# Reading an antibody interface with a DUF6957 protein, mutant by mutant

The target is a DUF6957 domain-containing protein, or possibly one domain of it: MSDIHEQVAELFRLDGARIPGFNGDEAKAEAEAILSCRGRRYCVVRDWIIVDVDVPADYRVALTEEGLEPFVLYAEDRVLHSGGTWRKRGYVRTTFSTSKPEPHVFRTRDMTFVLMGQGCRKTASLEVVMAIANRRLV

The starting binder is an antibody Fv: VH: QVQLQESGPGLVKPSETLSLTCTVSGFSVSGSNLHWVRQAPGKGLEWLGVINYLRETGYNTPFTSRLTISVDTSKNQFSLKLSSVTAADTAVYYCARYDRNAADHWGQGTLVTVSS VL: EIVLTQSPDFQSVTPKEKVTITCRASQSVILQLHWYQQKPDQSPKLLIKHASTLVSGIPSRFSGSGSGTDFTLTINSLEAEDAATYYCQQSFNEPFTFGQGTKLEIK

Here is the predicted structure of the unmutated complex.
Amino acid sequence: MSDIHEQVAELFRLDGARIPGFNGDEAKAEAEAILSCRGRRYCVVRDWIIVDVDVPADYRVALTEEGLEPFVLYAEDRVLHSGGTWRKRGYVRTTFSTSKPEPHVFRTRDMTFVLMGQGCRKTASLEVVMAIANRRLV
Amino acid sequence: QVQLQESGPGLVKPSETLSLTCTVSGFSVSGSNLHWVRQAPGKGLEWLGVINYLRETGYNTPFTSRLTISVDTSKNQFSLKLSSVTAADTAVYYCARYDRNAADHWGQGTLVTVSS
Amino acid sequence: EIVLTQSPDFQSVTPKEKVTITCRASQSVILQLHWYQQKPDQSPKLLIKHASTLVSGIPSRFSGSGSGTDFTLTINSLEAEDAATYYCQQSFNEPFTFGQGTKLEIK
């Protein structure tokens, strides 16, 4: 088994399955984010990775009890943020989603993400995801 | 054998910078999540911060302006600097390796006293 | 910041008895809750990770349970060597806070 460092490096490589996201410019992506966020905070990202988190059965039950799904979002380019003091650029690393992935939208408890352009979908173990810093602003 | 060992001065004057080094063996600092935890005499454990294998740092809120955690891969060490110390910073300081978010290996701890 | 509150703060117990220590989180940590033992003048020692996973080499009399906000550490047949202070810690969100500790003494 690869060490944890190698598994994280593999997770962030751009060699996973490619999937389309939102097709449009930043203005259209912002309009989509406003429409999709249901009055909550929103964020537009590029260079994104949806991670299917392989969780043990008891962890899956615990997530379900909290209304959560075993998916997280990573993105290297935060294009736009709906408000507050967040920088436009920088990494995005979310907590667990509140829904299964949608074509170009990813939802956490407090934030709706519009996923611009192509991204990746990968699988990682819970241990790998937890080894990445969990200070998530969104 | 995985081992961590804290080193540094045991006495630091108020307003100065507390500086500690954790020397590790049996694993590489470059592939690890490395934390500092302290314990004031007679008190509980207080998490100070982390440097992860992506070199991102996270600090406990009271320390964000005073704490720096860094890594020296050539020496297989990581360090803590805490500026502008007061008597309230007197504690045993532990370095720890976290694996899967739990601290599975700890240093022996080193007492740092902040006193004139 | 997630606050962990342990109960009791202190307990004096007889050998062979069952001991239960609780940890309550101010918000859900799912299963990201760990238990440590600290004997006087020693470093903390990991006992239980992820709420219920016993660490290799830890006696089977130790067990953990719970999820979300309410967690329990159980020692099913207390031995004299179990006199120590016990801490919970969450690793769901930074800062990775500890509970205030529970001190166990042997009668």

Binder residues are marked HC (heavy chain) or LC (light chain), and numbering runs sequentially along each chain.

The site combines helices and loops. The binder's CDR-L1 lies against a largely hydrophobic patch around target Tyr59, Ala62 and Leu63, while CDR-H3 meets target Glu127 and Met130. CDR-H2 reaches target Val8, Arg93, Ala131 and Ile132, and CDR-L3 touches Arg135 in the target's tail.

All structures and binding outcomes here are computed, and none has been measured. Each mutant is compared with the reference, the best design up to that point.

## 1. What does LC Leu31→Asn do?

LC Leu31, in CDR-L1, rests against target Asp58, Tyr59 and Ala62. Replacing it is expected to reduce affinity, so leucine stays. The mutant cannot be placed reliably on the target, but a polar amide probably covers this helix less well than a hydrophobic side chain.

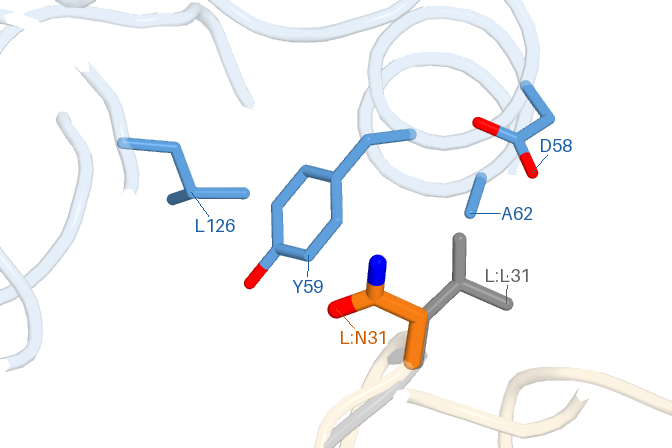
LC Leu31→Asn is overlaid on the reference pose, with the old side chain gray, the new one orange, and target Asp58, Tyr59, Ala62 and Leu126 blue. These views use one predicted model apiece and draw its polar contacts as dashes; a bond that most other predictions lack is treated as absent in the text.

## 2. How does LC Gln32→Glu fare?

Next door, LC Gln32 hydrogen-bonds to target Tyr59 and lies against both that ring and target Met130. Predicted affinity rises, and this mutant becomes the reference.

Glutamate keeps the same contacts, while LC Ser28 settles against target Glu66. A carboxylate may accept a stronger hydrogen bond from the tyrosine while filling much the same space.

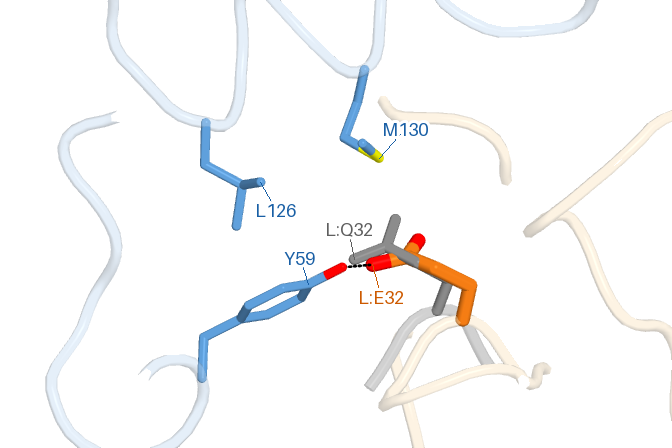
LC Gln32→Glu is shown with target Tyr59, Leu126 and Met130.

## 3. What about LC Glu32→Trp?

This substitution exchanges the glutamate contacting target Tyr59 and Met130 for a large aromatic group. It is predicted to be highly deleterious and is dropped. No dependable binding geometry emerges; the indole is probably too bulky, and it cannot accept a hydrogen bond as glutamine and glutamate can.

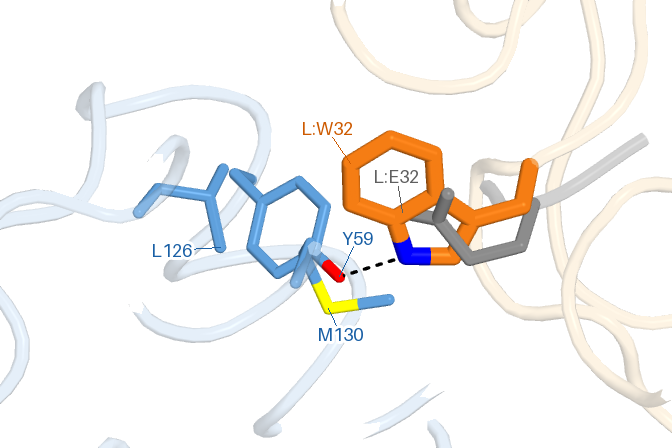
LC Glu32→Trp appears beside target Tyr59, Leu126 and Met130.

## 4. What happens with LC Leu31→His, Phe92→Asn and Phe96→Asn together?

LC Leu31 covers target Asp58, Tyr59 and Ala62. In CDR-L3, LC Phe92 grazes target Thr95 and Phe96, and LC Phe96 leans on target Asn134. Predicted affinity falls sharply, leaving the reference unchanged.

The new contacts are uncertain. Losing three hydrophobic side chains is a plausible cause, though the blame cannot be divided among them.

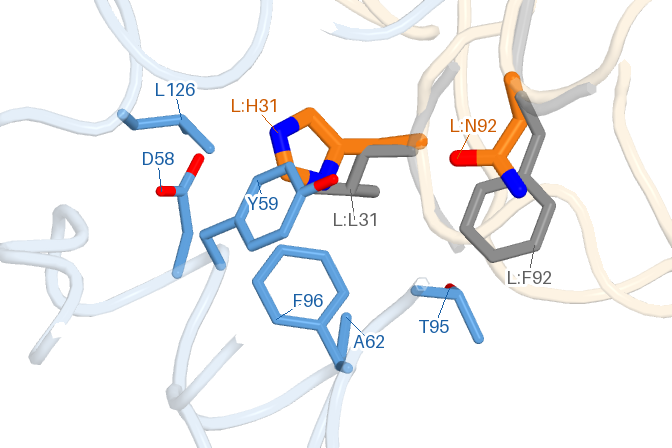
LC Leu31→His and Phe92→Asn are overlaid on the reference pose near target Asp58, Tyr59, Ala62, Thr95 and Phe96.

## 5. How does the complex respond to LC Ile30→Tyr?

LC Ile30 nestles among target Tyr59, Ala62, Leu63 and Glu66. Tyrosine is predicted to destabilize the complex severely, so isoleucine remains. The mutant's binding mode is unresolved, but a spot that suits a compact aliphatic group may lack room for a long ring with a polar tip.

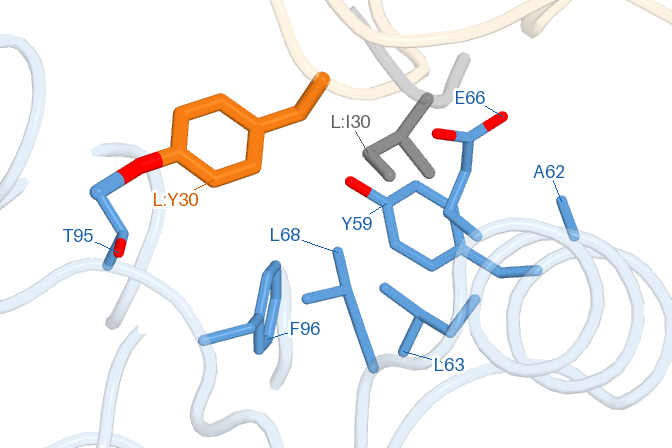
LC Ile30→Tyr is drawn among target Tyr59, Ala62, Leu63, Glu66, Leu68 and Phe96.

## 6. What follows from LC Ser28→Asp?

LC Ser28, also in CDR-L1, sits against target Glu66. Aspartate is expected to reduce affinity greatly and is not kept. There is no trustworthy structure to inspect, but repulsion between neighboring carboxylates is a reasonable inference.

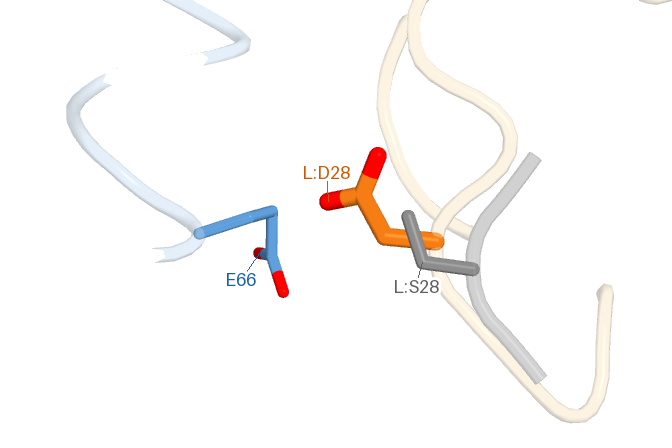
LC Ser28→Asp is shown with target Glu66.

## 7. Does LC Leu31→Val change anything?

The leucine on target Asp58, Tyr59 and Ala62 now gives way to a smaller hydrophobic residue. The change is predicted to be very harmful, and the reference stands.

Valine's placement is uncertain, though its shorter, beta-branched side chain may fail to reach the helix. Together with the asparagine mutant, this suggests that leucine's shape matters as well as its hydrophobicity.

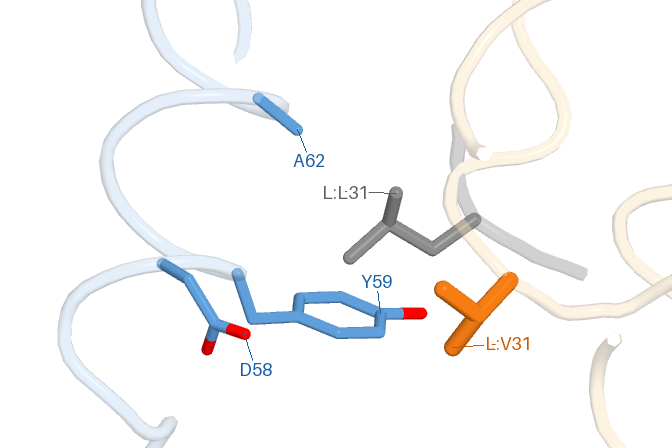
LC Leu31→Val appears with target Asp58, Tyr59 and Ala62.

## 8. What is the effect of HC Gly58→Asp?

HC Gly58, in CDR-H2, makes no consistent contact with the target. Aspartate is expected to enhance affinity greatly, making this the new reference.

HC Asp58 lies against target Arg135, which also gains a salt bridge to LC Glu94. HC Asn52 gains a hydrogen bond to the backbone of target Ile132, while HC Asn101 loses one to that of target Met130. A side chain here probably helps seat the basic tail, although this mutant alone cannot show whether charge matters.

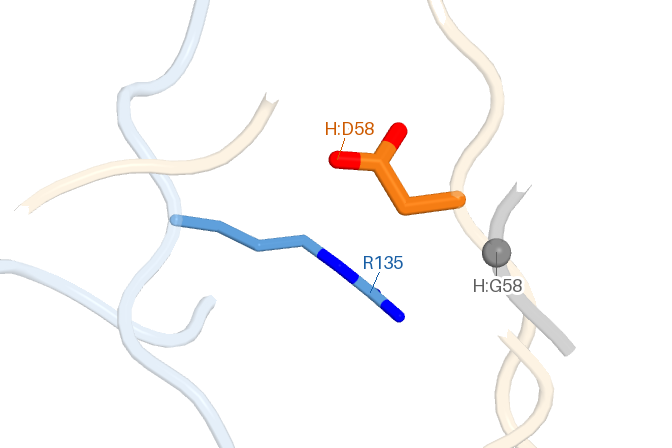
HC Gly58→Asp is drawn beside target Arg135.

## 9. How does HC Asp58→Asn compare?

This substitution removes the charge next to target Arg135 while preserving size. It is predicted to be neutral, so aspartate stays. Asparagine only brushes target Arg135 and Arg136, which suggests that having a side chain here matters more than having a negative one.

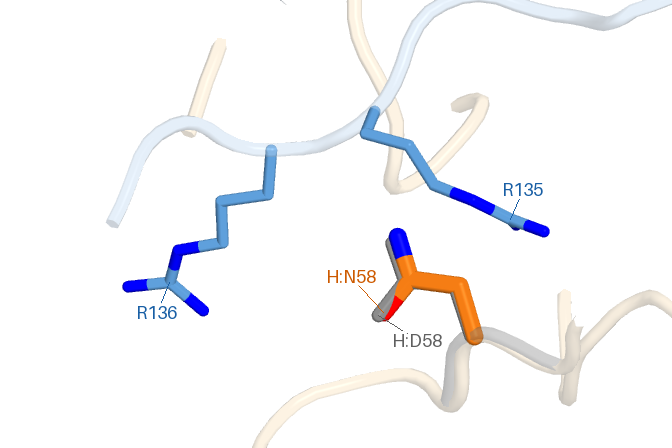
HC Asp58→Asn is shown with target Arg135 and Arg136.

## 10. What does HC Tyr53→Met do?

In the reference, HC Tyr53 of CDR-H2 hydrogen-bonds to target His5 and rests on both His5 and Val8. Predicted affinity holds about level, and the substitution is not adopted.

Methionine contacts target His5, Val8 and Ala131, while LC Glu94 loses its packing against target Arg135. Nonpolar contact with this helix seems able to stand in for the ring and its hydrogen bond.

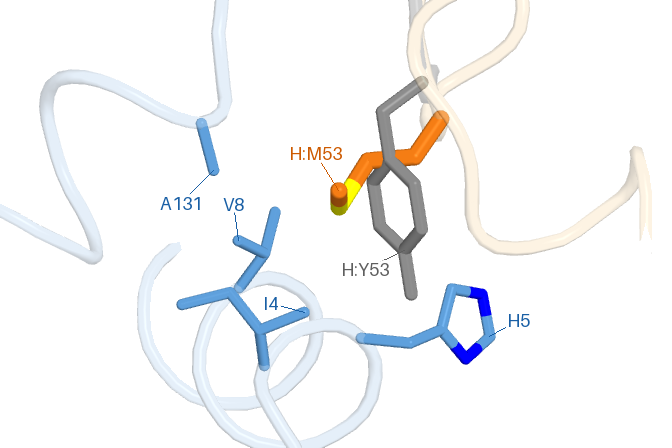
HC Tyr53→Met appears with target Ile4, His5, Val8 and Ala131.

## 11. What comes of combining HC Tyr53→Ile, HC Arg100→Asp and LC Phe92→Met?

HC Tyr53 contacts target His5 and Val8, and HC Arg100 in CDR-H3 forms a salt bridge with target Glu127. LC Phe92 touches target Phe96 and hydrogen-bonds through its backbone to target Asn134. The combination is predicted to be beneficial, and all three enter the reference.

HC Ile53 fits against target Ile4, His5 and Val8. LC Met92 still touches target Phe96, with its backbone now bonded to target Arg135. HC Leu54 gains contact with target Val8, and HC Asp58 with target Arg136.

There are apparent costs: HC Asp99 and Asp100 lie near the like-charged target Glu127, LC Glu94 lets go of target Arg135, and LC Ile30 leaves target Glu66. Better packing may outweigh these, but no single substitution can take the credit.

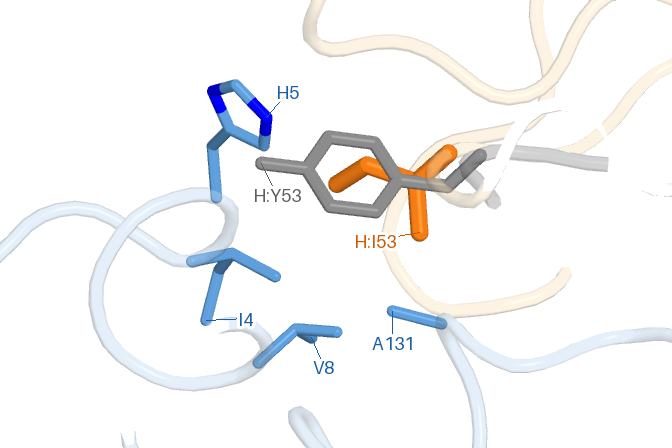
HC Tyr53→Ile is drawn with target Ile4, His5, Val8 and Ala131.

## 12. Does LC Pro95→Asp make a difference?

LC Pro95, in CDR-L3, has only glancing contact with target Arg136. Predicted affinity falls, so proline is retained.

Aspartate finds no lasting partner, and three hydrogen bonds disappear: HC Tyr59 to target Arg136, LC Ser91 to target Arg135, and LC Glu94 to target Asn134. Proline probably holds the loop in a shape that receives the tail.

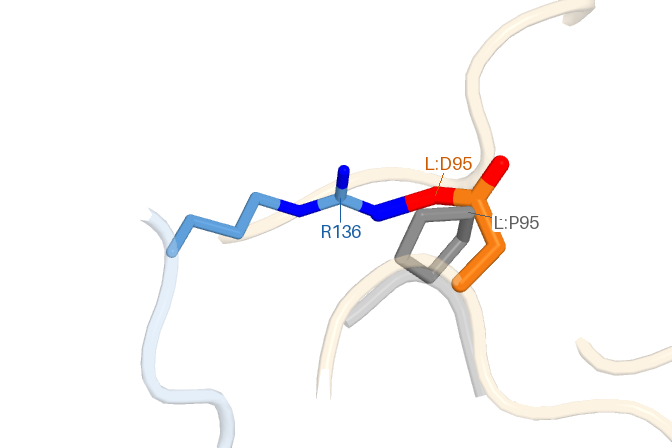
LC Pro95→Asp is shown beside target Arg136.

## 13. How does HC Asp58→Tyr fare?

By now HC Asp58 lies against target Arg136 and forms a salt bridge with it. Tyrosine is predicted to be harmless but no advance, and aspartate stays.

The ring rests on target Asn134 and Arg135. Among other shifts, LC Met92 and Asn93 gain hydrogen bonds to the tail as HC Tyr59 and LC Ser91 lose theirs. The tail appears to adapt to quite different side chains.

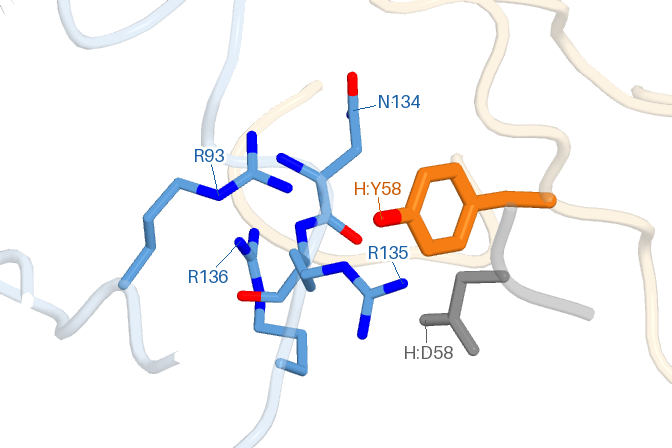
HC Asp58→Tyr appears with target Arg93, Asn134, Arg135 and Arg136.

## 14. What happens with HC Glu56→Arg?

HC Glu56, in CDR-H2, leans on target Tyr91 and forms a salt bridge with target Arg93. Reversing its charge is predicted to destabilize the complex, so the reference holds.

Arginine keeps the tyrosine contact and pairs with target Glu76, but brings positive charge close to target Arg93. LC Met92 also loses its backbone bond to target Arg135. The new salt bridge apparently does not repay these costs.

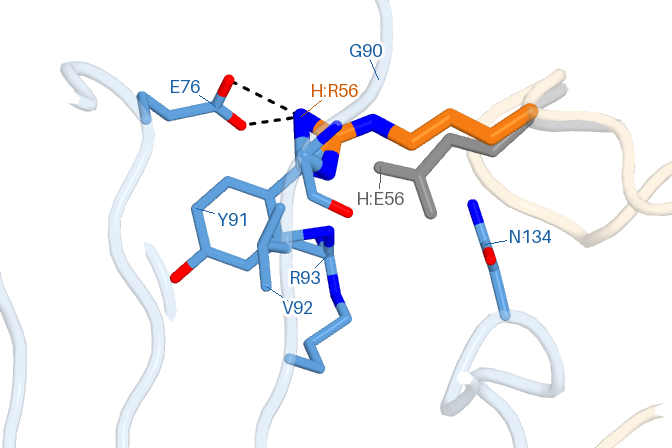
HC Glu56→Arg is drawn with target Glu76, Tyr91, Arg93 and Asn134.

## 15. What is the effect of HC Asp100→Gly?

HC Asp100 sits near target Glu127, another negative residue. Removing the side chain is predicted to be deleterious, and aspartate is kept.

Glycine just skims target Met130 and Ala131. The contacts do not explain the result, though glycine might make CDR-H3 too flexible.

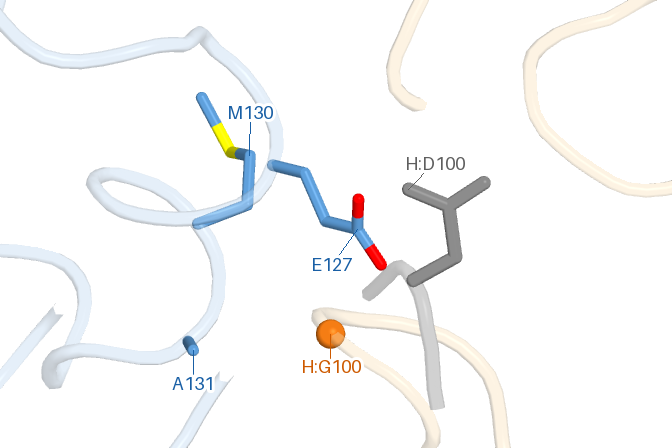
HC Asp100→Gly is shown with target Glu127, Met130 and Ala131.

## What this target wants

The best design is mutant 11, with predicted affinity far above that of the starting antibody. It carries HC Tyr53→Ile, Gly58→Asp and Arg100→Asp, plus LC Gln32→Glu and Phe92→Met.

Its sequence is: VH: QVQLQESGPGLVKPSETLSLTCTVSGFSVSGSNLHWVRQAPGKGLEWLGVINILRETDYNTPFTSRLTISVDTSKNQFSLKLSSVTAADTAVYYCARYDDNAADHWGQGTLVTVSS VL: EIVLTQSPDFQSVTPKEKVTITCRASQSVILELHWYQQKPDQSPKLLIKHASTLVSGIPSRFSGSGSGTDFTLTINSLEAEDAATYYCQQSMNEPFTFGQGTKLEIK

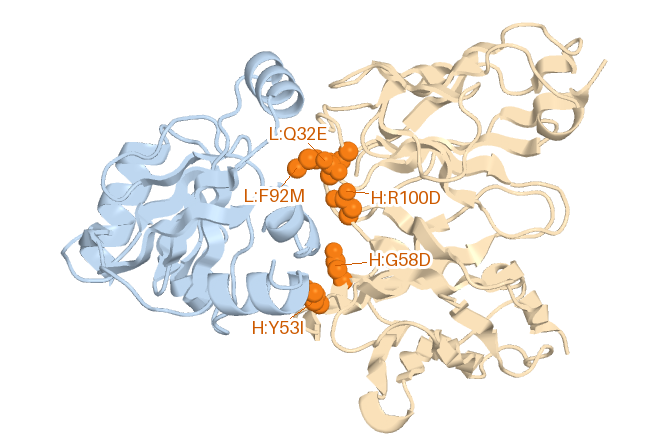
The whole final complex shows the target in pale blue and the binder in pale orange, with side chains that differ from the start as orange spheres.

The predictions are most demanding at CDR-L1, along the helix bearing target Tyr59. They favor a small, uncharged residue at LC 28, aliphatic isoleucine and leucine at LC 30 and 31, and a hydrogen-bond acceptor, preferably glutamate, at LC 32.

In CDR-H2, they favor hydrophobic contact from HC 53 and 54 around target Val8, and an acid at HC 56 facing target Arg93. At HC 58, aspartate, asparagine and tyrosine all serve beside the target's tail. That tail also meets CDR-L3, where the best design has hydrophobic LC Met92 and keeps LC Pro95, probably for shape.

The predictions argue against an acid at LC 28, large rings at LC 30 or 32, a shorter or polar residue at LC 31, a positive charge at HC 56, and glycine at HC 58 or 100.